# Variants of a minibinder against a CpXC domain protein

The target is a CpXC domain-containing protein from the Bacteroidota/Chlorobiota group.

Target sequence: MAINYLCPHCKGYISLNDAVVFSVKASGNKRGLISLKTELGNYAVDKNPEFDFHEGEELDFYCPICHTELASDVHGKLARIIMVDENKTEFDILFSRRAGQKSTYKIIGETMEIFGDDSAEYIDFINLSMNF

Starting binder sequence: NNNSKSKFSRIVIIYDGKGGMEIRVYLKKGESAEKIVEKFRKVIKRLKKSKQFKKVKEVSLYVFANFPIDEKKLKKLKKELEKILKEELLKDLQ

The two are predicted to dock like this:
């Protein structure tokens, strides 16, 4: 059984094995690739150590295939990608653009699953937005 | 567009990363208890099959209303949801 992550714009597969890959821009126009884990709630990050930025810094995430910014419509501090499970069910995955913040939101219809110790920051805002 | 206005209750599931799961049901004015129960059963069935649930050791349930509601009706609904939770999901934690 495979879980796939896709760019919401080009629908390209941005996951490979246990990694989801992003093109990222940090302050000072620094750029690099970041690999995050496909397992929700696992916040291990892999990147070139020379691609350095400060914890708490807000990063710009881009699709590594089509180069479109992965901004969410829900909140400007959250990025958005698509997760597809083995039954072809699509979920929106929102996560914080702030480096080191552990907050992830898995959304389908009127249901939301929430992960990460820092998730309280956006829970009420996302829940209210889903009600509007 | 998944962000369109909803006429129905919302269900929020929070994983604490330590085996805890919190389920919050946010009621919508005018939605019948039967519709809420039906939605809850469907969500529980999906959660039972998920990889995330396999790591869960403890579940809590909360029901919220941002509108005036008969307290006896609210208590009855919460007990019914707790019964479903115990019968359908919590047995897999044992």
């Amino acid at each position: 059984m495979a879980i796939n992550y896709l760019c919401p714009h080009c629908k390209g597969y941005i996951s490979l094995n246990d990694a989801v890959v992003f093109s990222v821009k940090a302050s000072g126009n620094k750029r690099g690739l970041i690999s995050l884990k496909t397992e929700l709630g696992n916040y291990a990050v892999d990147k070139n150590p020379e691609f350095d930025f400060h914890e708490g810094e807000e990063l710009d995430f881009y699709c590594p295939i089509c180069h479109t910014e992965l901004a969410s419509d829900v909140h400007g501090k959250l990025a958005r990608i698509i997760m597809v499970d083995e039954n072809k069910t699509e979920f929106d995955i929102l996560f914080s653009r702030r480096a080191g913040q552990k907050s992830t939101y898995k959304i389908i219809g009127e249901t939301m699953e929430i992960f990460g110790d820092d998730s309280a920051e956006y829970i009420d805002f996302i829940n209210l937005s889903m009600n509007f | 567009n998944n962000n369109s206005k909803s006429k129905f209750s919302r269900i929020v599931i929070i994983y604490d990363g330590k085996g805890g799961m919190e389920i919050r049901v946010y009621l919508k004015k005018g939605e019948s208890a039967e519709k809420i129960v039906e939605k809850f059963r469907k969500v529980i069935k999906r959660l039972k099959k998920s990889k995330q649930f396999k790591k869960v050791k403890e579940v809590s349930l909360y029901v919220f209303a941002n509108f005036p509601i008969d307290e006896k009706k609210l208590k009855k609904l919460k007990k019914e949801l707790e019964k479903i939770l115990k019968e359908e999901l919590l047995k897999d934690l044992q």

All structures and binding outcomes here are computed predictions, not experimental measurements.

## 1. S9T

Binder Ser9, in the loop before the first strand, only grazes target Glu110. Changing it to threonine is predicted to improve binding, and this variant becomes the parent. Thr9 touches Glu110 just as lightly, while binder Arg10 loses its contacts with target Met130 and binder Arg46 no longer sits close to the like charge of target Lys106. Easing that repulsion may help, but the contacts offer no clear explanation.

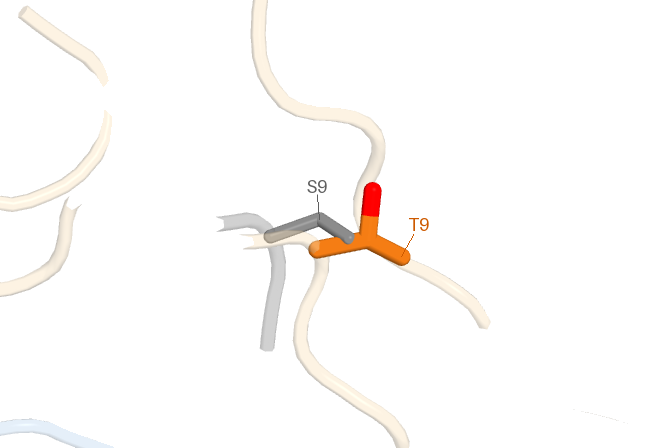
S9T is shown with the old side chain gray and the new one orange; target residues, blue in these close-ups, are too distant to appear. The close-ups each come from a single predicted structure, whose polar contacts are dashed; the description keeps to bonds found in a majority of the models.

## 2. L47V

Leu47, in the binder's first helix, packs against target Glu113. Valine here leaves predicted binding about the same, so the parent stays. The shorter side chain hardly reaches Glu113, suggesting that this packing contributes little.

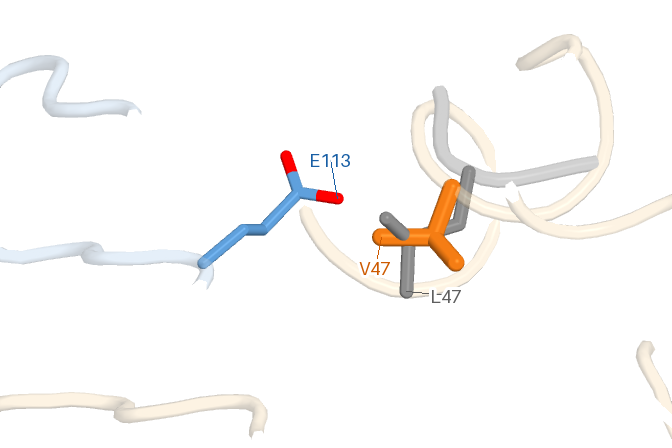
L47V is shown with target Glu113.

## 3. R10K/Q52L/K55Q

In the parent, first-strand Arg10 rests on target Phe132. In the second helix, Gln52 packs against target Phe115 and Lys55 forms a salt bridge with target Glu39. The triple change is predicted to impair binding severely and is dropped.

The binder shifts: Lys10 brushes target Glu39 and Leu40, Leu52 meets target Ile123, Asp124 and Asn127, and Gln55 skims target Asn127 and Asn131. The Lys55 salt bridge is gone, as is the packing of binder Arg46 and Leu47 on target Phe91 and Glu113. No single change can be blamed.

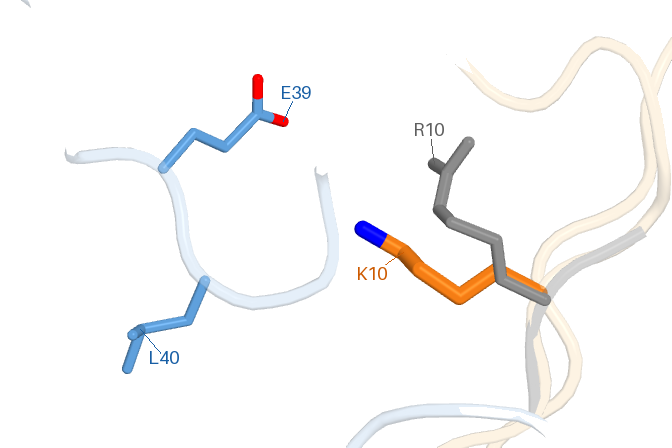
R10K is shown with target Glu39 and Leu40, the parent laid onto the variant's pose.

## 4. Q52E

This change puts a negative charge on binder Gln52, which lies against target Phe115. The variant comes out far behind in the prediction and is set aside. It has no reliably modelled placement on the target, so contacts cannot explain the loss.

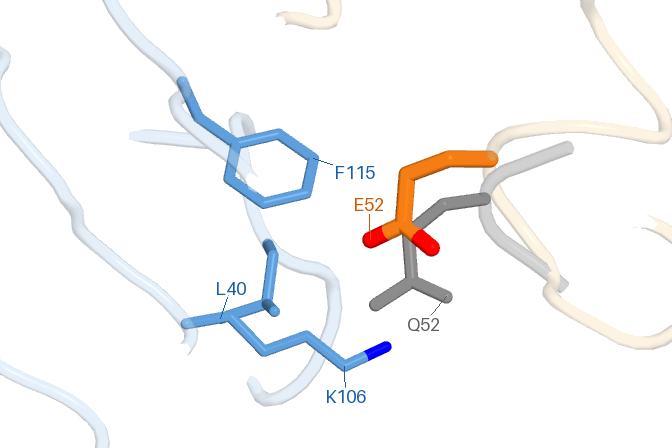
Q52E is laid onto the parent's pose beside target Leu40, Lys106 and Phe115.

## 5. K91P

Lys91, in the binder's third helix, has no lasting contact with the target. With proline, the variant is about level by the score and is not kept. Pro91 also stays clear of the target, although binder Arg10 gains a salt bridge with target Glu110. Proline disrupts helices, but may be tolerated this near the chain's end.

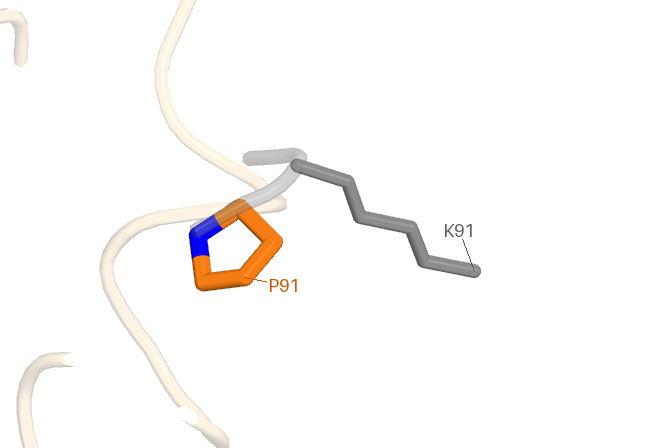
K91P is shown with the parent laid onto the variant's pose and no target residue nearby.

## 6. V43T/L47V/Q52E

Binder Val43, in the first helix, packs against target Thr111, while Leu47 and Gln52 rest on target Glu113 and Phe115, respectively. Together, the changes are predicted to stabilize the complex, and all three pass into the new parent.

Thr43, similar to valine in shape but bearing a hydroxyl, hydrogen-bonds to Thr111. Val47 makes only glancing contact with Glu113. Glu52 still packs on Phe115 and forms a salt bridge with target Lys106, despite the nearby negative charge of Glu113. Binder Lys39 also pairs with target Glu110, and binder Lys51 packs on target Ile3.

Alone, L47V was neutral and Q52E strongly unfavorable in the prediction. The new hydrogen bond may steady a pose in which Glu52 can reach Lys106, but V43T is not tested alone, so the credit belongs to the combination.

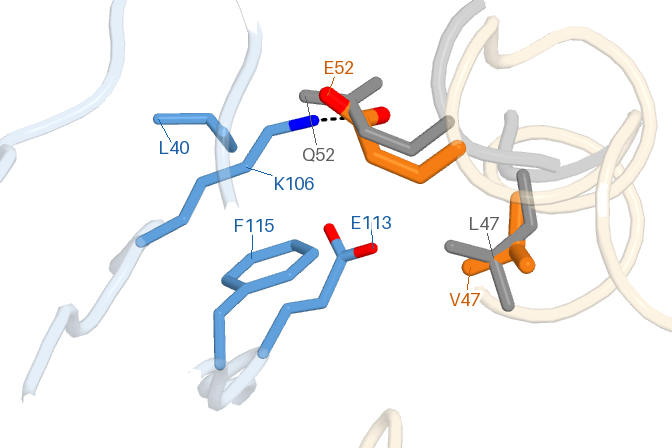
Q52E and L47V are shown with target Leu40, Lys106, Glu113 and Phe115.

## 7. R10Q

Binder Arg10 lies against Phe132, the last residue of the target chain. The glutamine variant is superior by the score and becomes the parent. Gln10 preserves the packing and adds a hydrogen bond to the Phe132 backbone. Its shorter side chain probably places a polar group at a better distance for that bond.

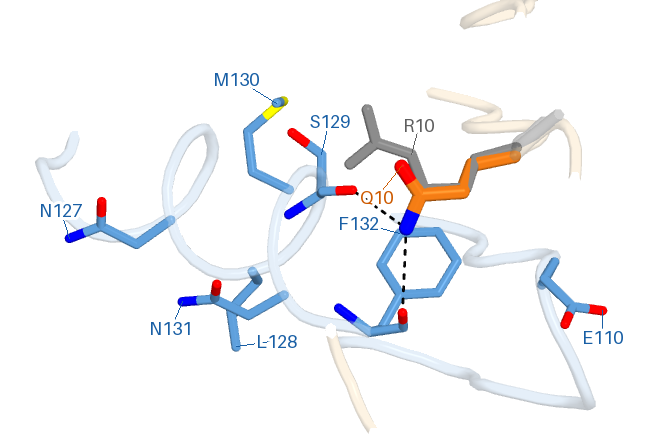
R10Q is shown with target Glu110 and the stretch from Asn127 to Phe132.

## 8. Y15F

Tyr15, on the binder's first strand, hydrogen-bonds to target Glu113, packs against Glu113 and Phe115, and pairs its backbone with target Ile114. Removing its hydroxyl is expected to hurt binding greatly, so tyrosine stays. Phe15 retains both the packing and the backbone pairing. The missing hydrogen bond is therefore the likely cause: a bare ring offers the carboxylate no donor.

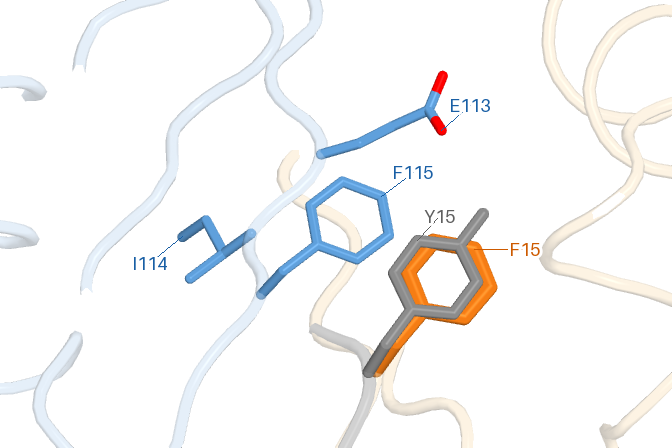
Y15F is shown with target Glu113, Ile114 and Phe115.

## 9. R46L

From the first helix, binder Arg46 packs on target Phe91 and forms a salt bridge with target Glu113, close to the positive charge of target Lys106. Leucine is predicted to destabilize the complex and is not adopted. Leu46 touches target Thr89 instead, and binder Ile11 loses its packing on target Thr111. Arginine's contacts apparently outweigh any repulsion from Lys106.

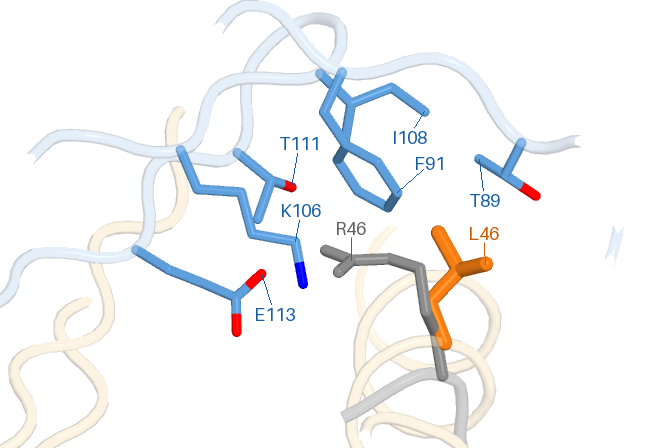
R46L is shown with target Thr89, Phe91, Lys106, Ile108, Thr111 and Glu113.

## 10. S6M/R46A/V47Y

Binder Ser6, in the N-terminal loop, hydrogen-bonds to target Glu110. Arg46 engages target Phe91 and Glu113, and Val47 lightly touches Glu113. The variant is far inferior by the score and is discarded. Its position on the target is too uncertain to assign contacts. Alanine cannot keep the Arg46 salt bridge, but the other changes may also contribute.

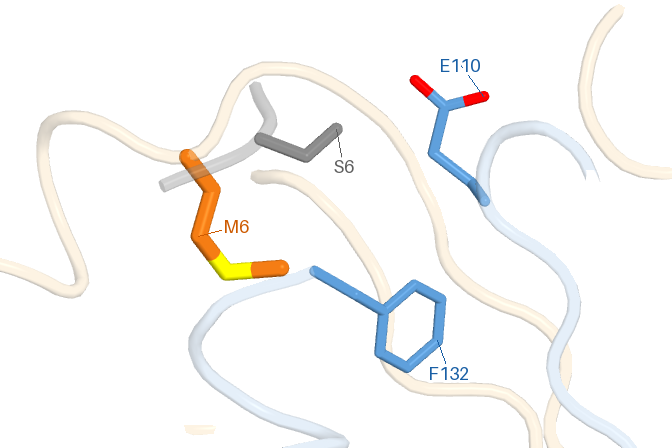
S6M is laid onto the parent's pose beside target Glu110 and Phe132.

## 11. Y15I

Isoleucine replaces binder Tyr15, whose side chain meets target Glu113 and Phe115. The change is predicted to impair binding sharply, and the parent stands. Ile15 keeps the backbone pairing with target Ile114 and the packing on Phe115, but loses both contacts with Glu113. As with phenylalanine, hydrophobic contact seems unable to replace the hydroxyl's hydrogen bond.

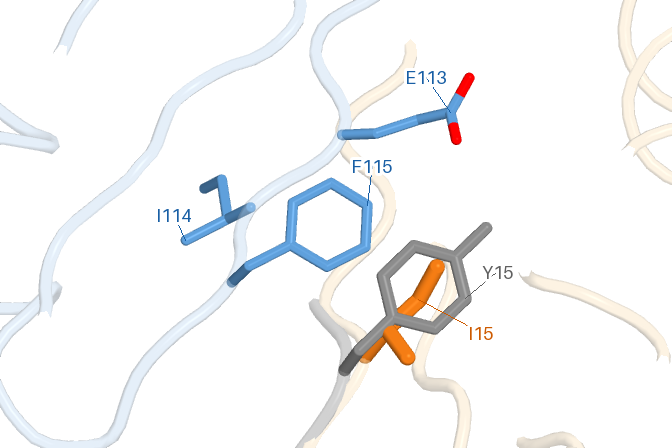
Y15I is shown with target Glu113, Ile114 and Phe115.

## 12. R46I

Binder Arg46, which contacts target Phe91 and Glu113, now becomes isoleucine. This variant falls far behind in the prediction and is not kept. Ile46 still packs on Phe91, but the salt bridge disappears and binder Ile11 again loses target Thr111. Covering Phe91 is evidently not enough, though the contacts do not explain why isoleucine fares worse than leucine.

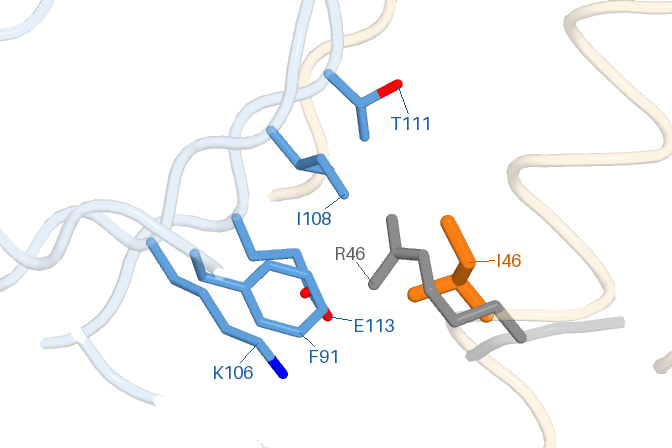
R46I is shown with target Phe91, Lys106, Ile108, Thr111 and Glu113.

## 13. I84V

Ile84, in the binder's third helix, makes no persistent target contact. Valine leaves predicted binding essentially unchanged, and the parent is retained. Val84 does not engage the target either, so the lost methyl group probably matters little.

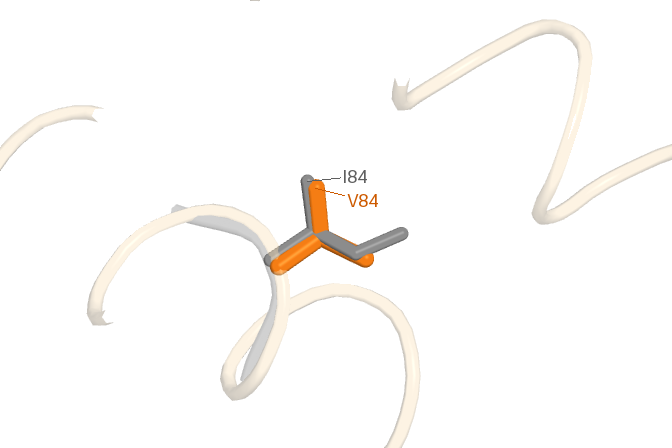
I84V is shown with no target residue close enough to draw.

## 14. I13V/R46M/K49M

Binder Ile13, on the first strand, pairs its backbone with target Met112 and Ile114 and packs on Glu113. In the first helix, Arg46 contacts target Phe91 and Glu113, and Lys49 brushes target Glu86. The combination is predicted to destabilize the complex greatly and is dropped.

Val13 keeps the isoleucine's contacts, while Met49 has no steady partner. Met46 packs on Phe91 and Glu113 but cannot form a salt bridge, and binder Ile11 loses target Thr111 once more. The other Arg46 variants make R46M the leading suspect, although it is not isolated here.

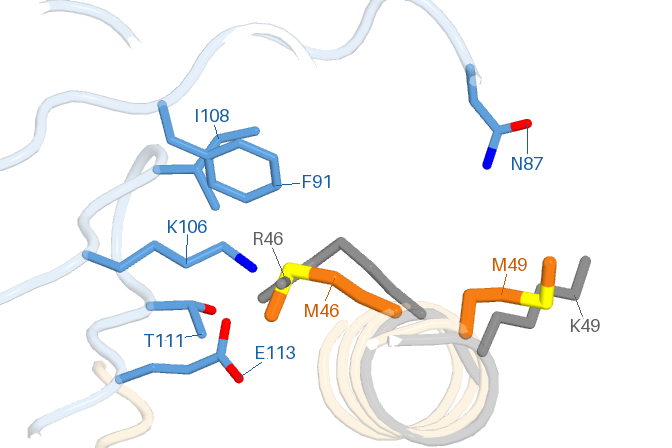
R46M and K49M are shown with target Asn87, Phe91, Lys106, Ile108, Thr111 and Glu113.

## 15. Y26L

Tyr26, on the binder's second strand, has no regular partner on the target. The leucine variant comes out about even in the prediction and is not carried forward. Leu26 gains no steady contact, suggesting that the interface does not need this ring.

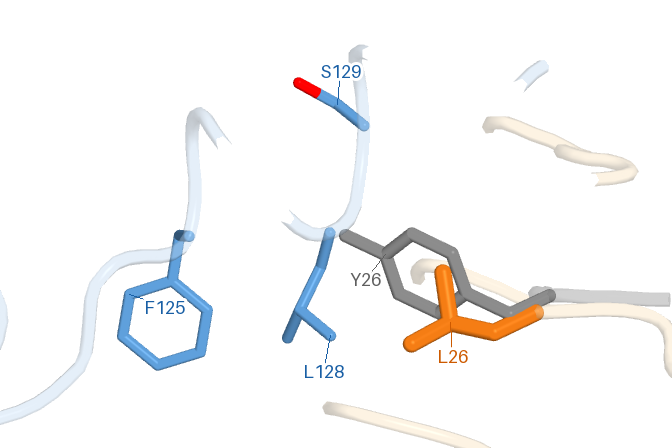
Y26L is shown with target Phe125, Leu128 and Ser129.

## 16. S6L

Leucine replaces binder Ser6, the loop residue that hydrogen-bonds to target Glu110. The change is expected neither to help nor to hurt appreciably, so serine stays. Leu6 trades the hydrogen bond for packing on target Met130. Binder Lys39 and Thr43 gain packing on target Glu110 and Thr111, but binder Val12 loses target Met112, and binder Glu31 approaches the like charge of Glu110. These effects may cancel.

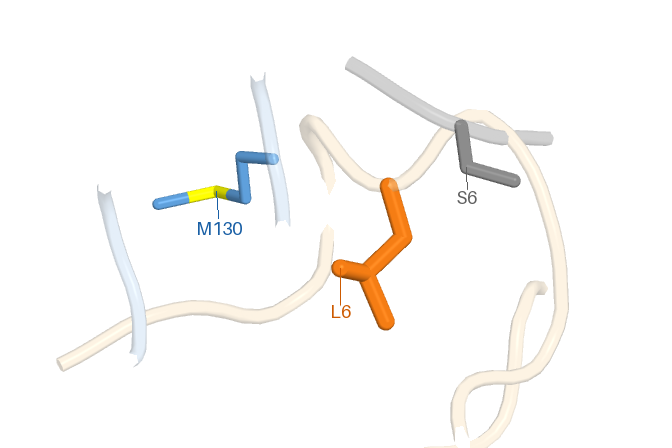
S6L is shown with target Met130, the parent laid onto the variant's pose.

## 17. I14F

Binder Ile14, on the first strand, packs against target Ile114. Phenylalanine makes little difference to predicted binding and is not adopted. Phe14 keeps that contact and also reaches target Ile123. The site seems to have room for a ring without rewarding the extra bulk.

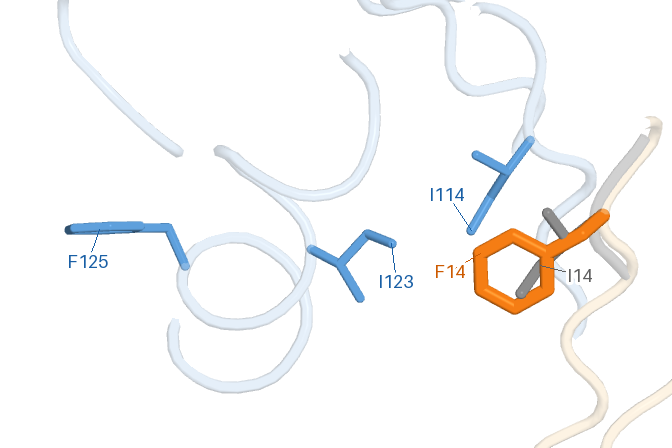
I14F is shown with target Ile114, Ile123 and Phe125.

## What the predictions favor

The best design is variant 7, carrying S9T/R10Q/V43T/L47V/Q52E. It has a confidently modelled interface and is predicted to bind far better than the starting design.

Final binder sequence: NNNSKSKFTQIVIIYDGKGGMEIRVYLKKGESAEKIVEKFRKTIKRVKKSKEFKKVKEVSLYVFANFPIDEKKLKKLKKELEKILKEELLKDLQ

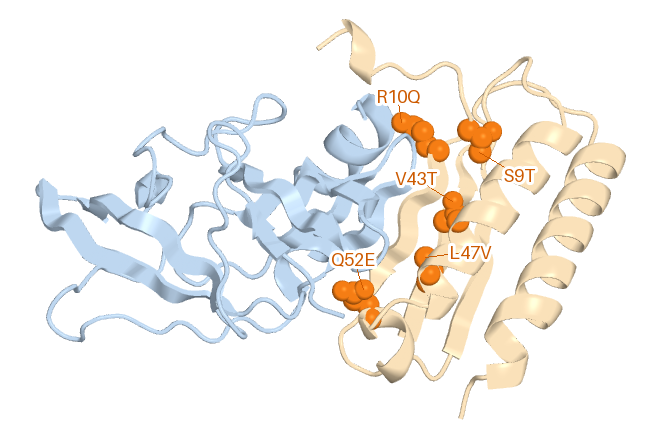
The final complex has the target in pale blue, the binder in pale orange and the side chains that differ from the start as orange spheres.

The predictions favor a binder strand that pairs along the target's strand edge, with binder Ile11, Ile13 and Tyr15 making backbone hydrogen bonds to target Glu110, Met112 and Ile114. Hydrophobic side chains at binder positions 12 and 14 cover target Met112 and Ile114.

Target Glu113 appears to be the key polar site, taking a hydrogen bond from binder Tyr15 and a salt bridge from binder Arg46. Around it, the predictions favor binder Gln10 against target Phe132, and binder Thr43, Val47 and Glu52 as a set, with Thr43 bonding to target Thr111 and Glu52 to target Lys106. Binder Lys55 retains its salt bridge with target Glu39, and Thr9 is preferred for reasons the contacts leave unclear.

Binder positions 6, 14, 26, 47, 84 and 91 tolerate the single changes tried. The predictions argue against introducing Glu52 on its own and, most consistently, against replacing Tyr15 or Arg46 with nonpolar side chains, even ones that preserve the packing.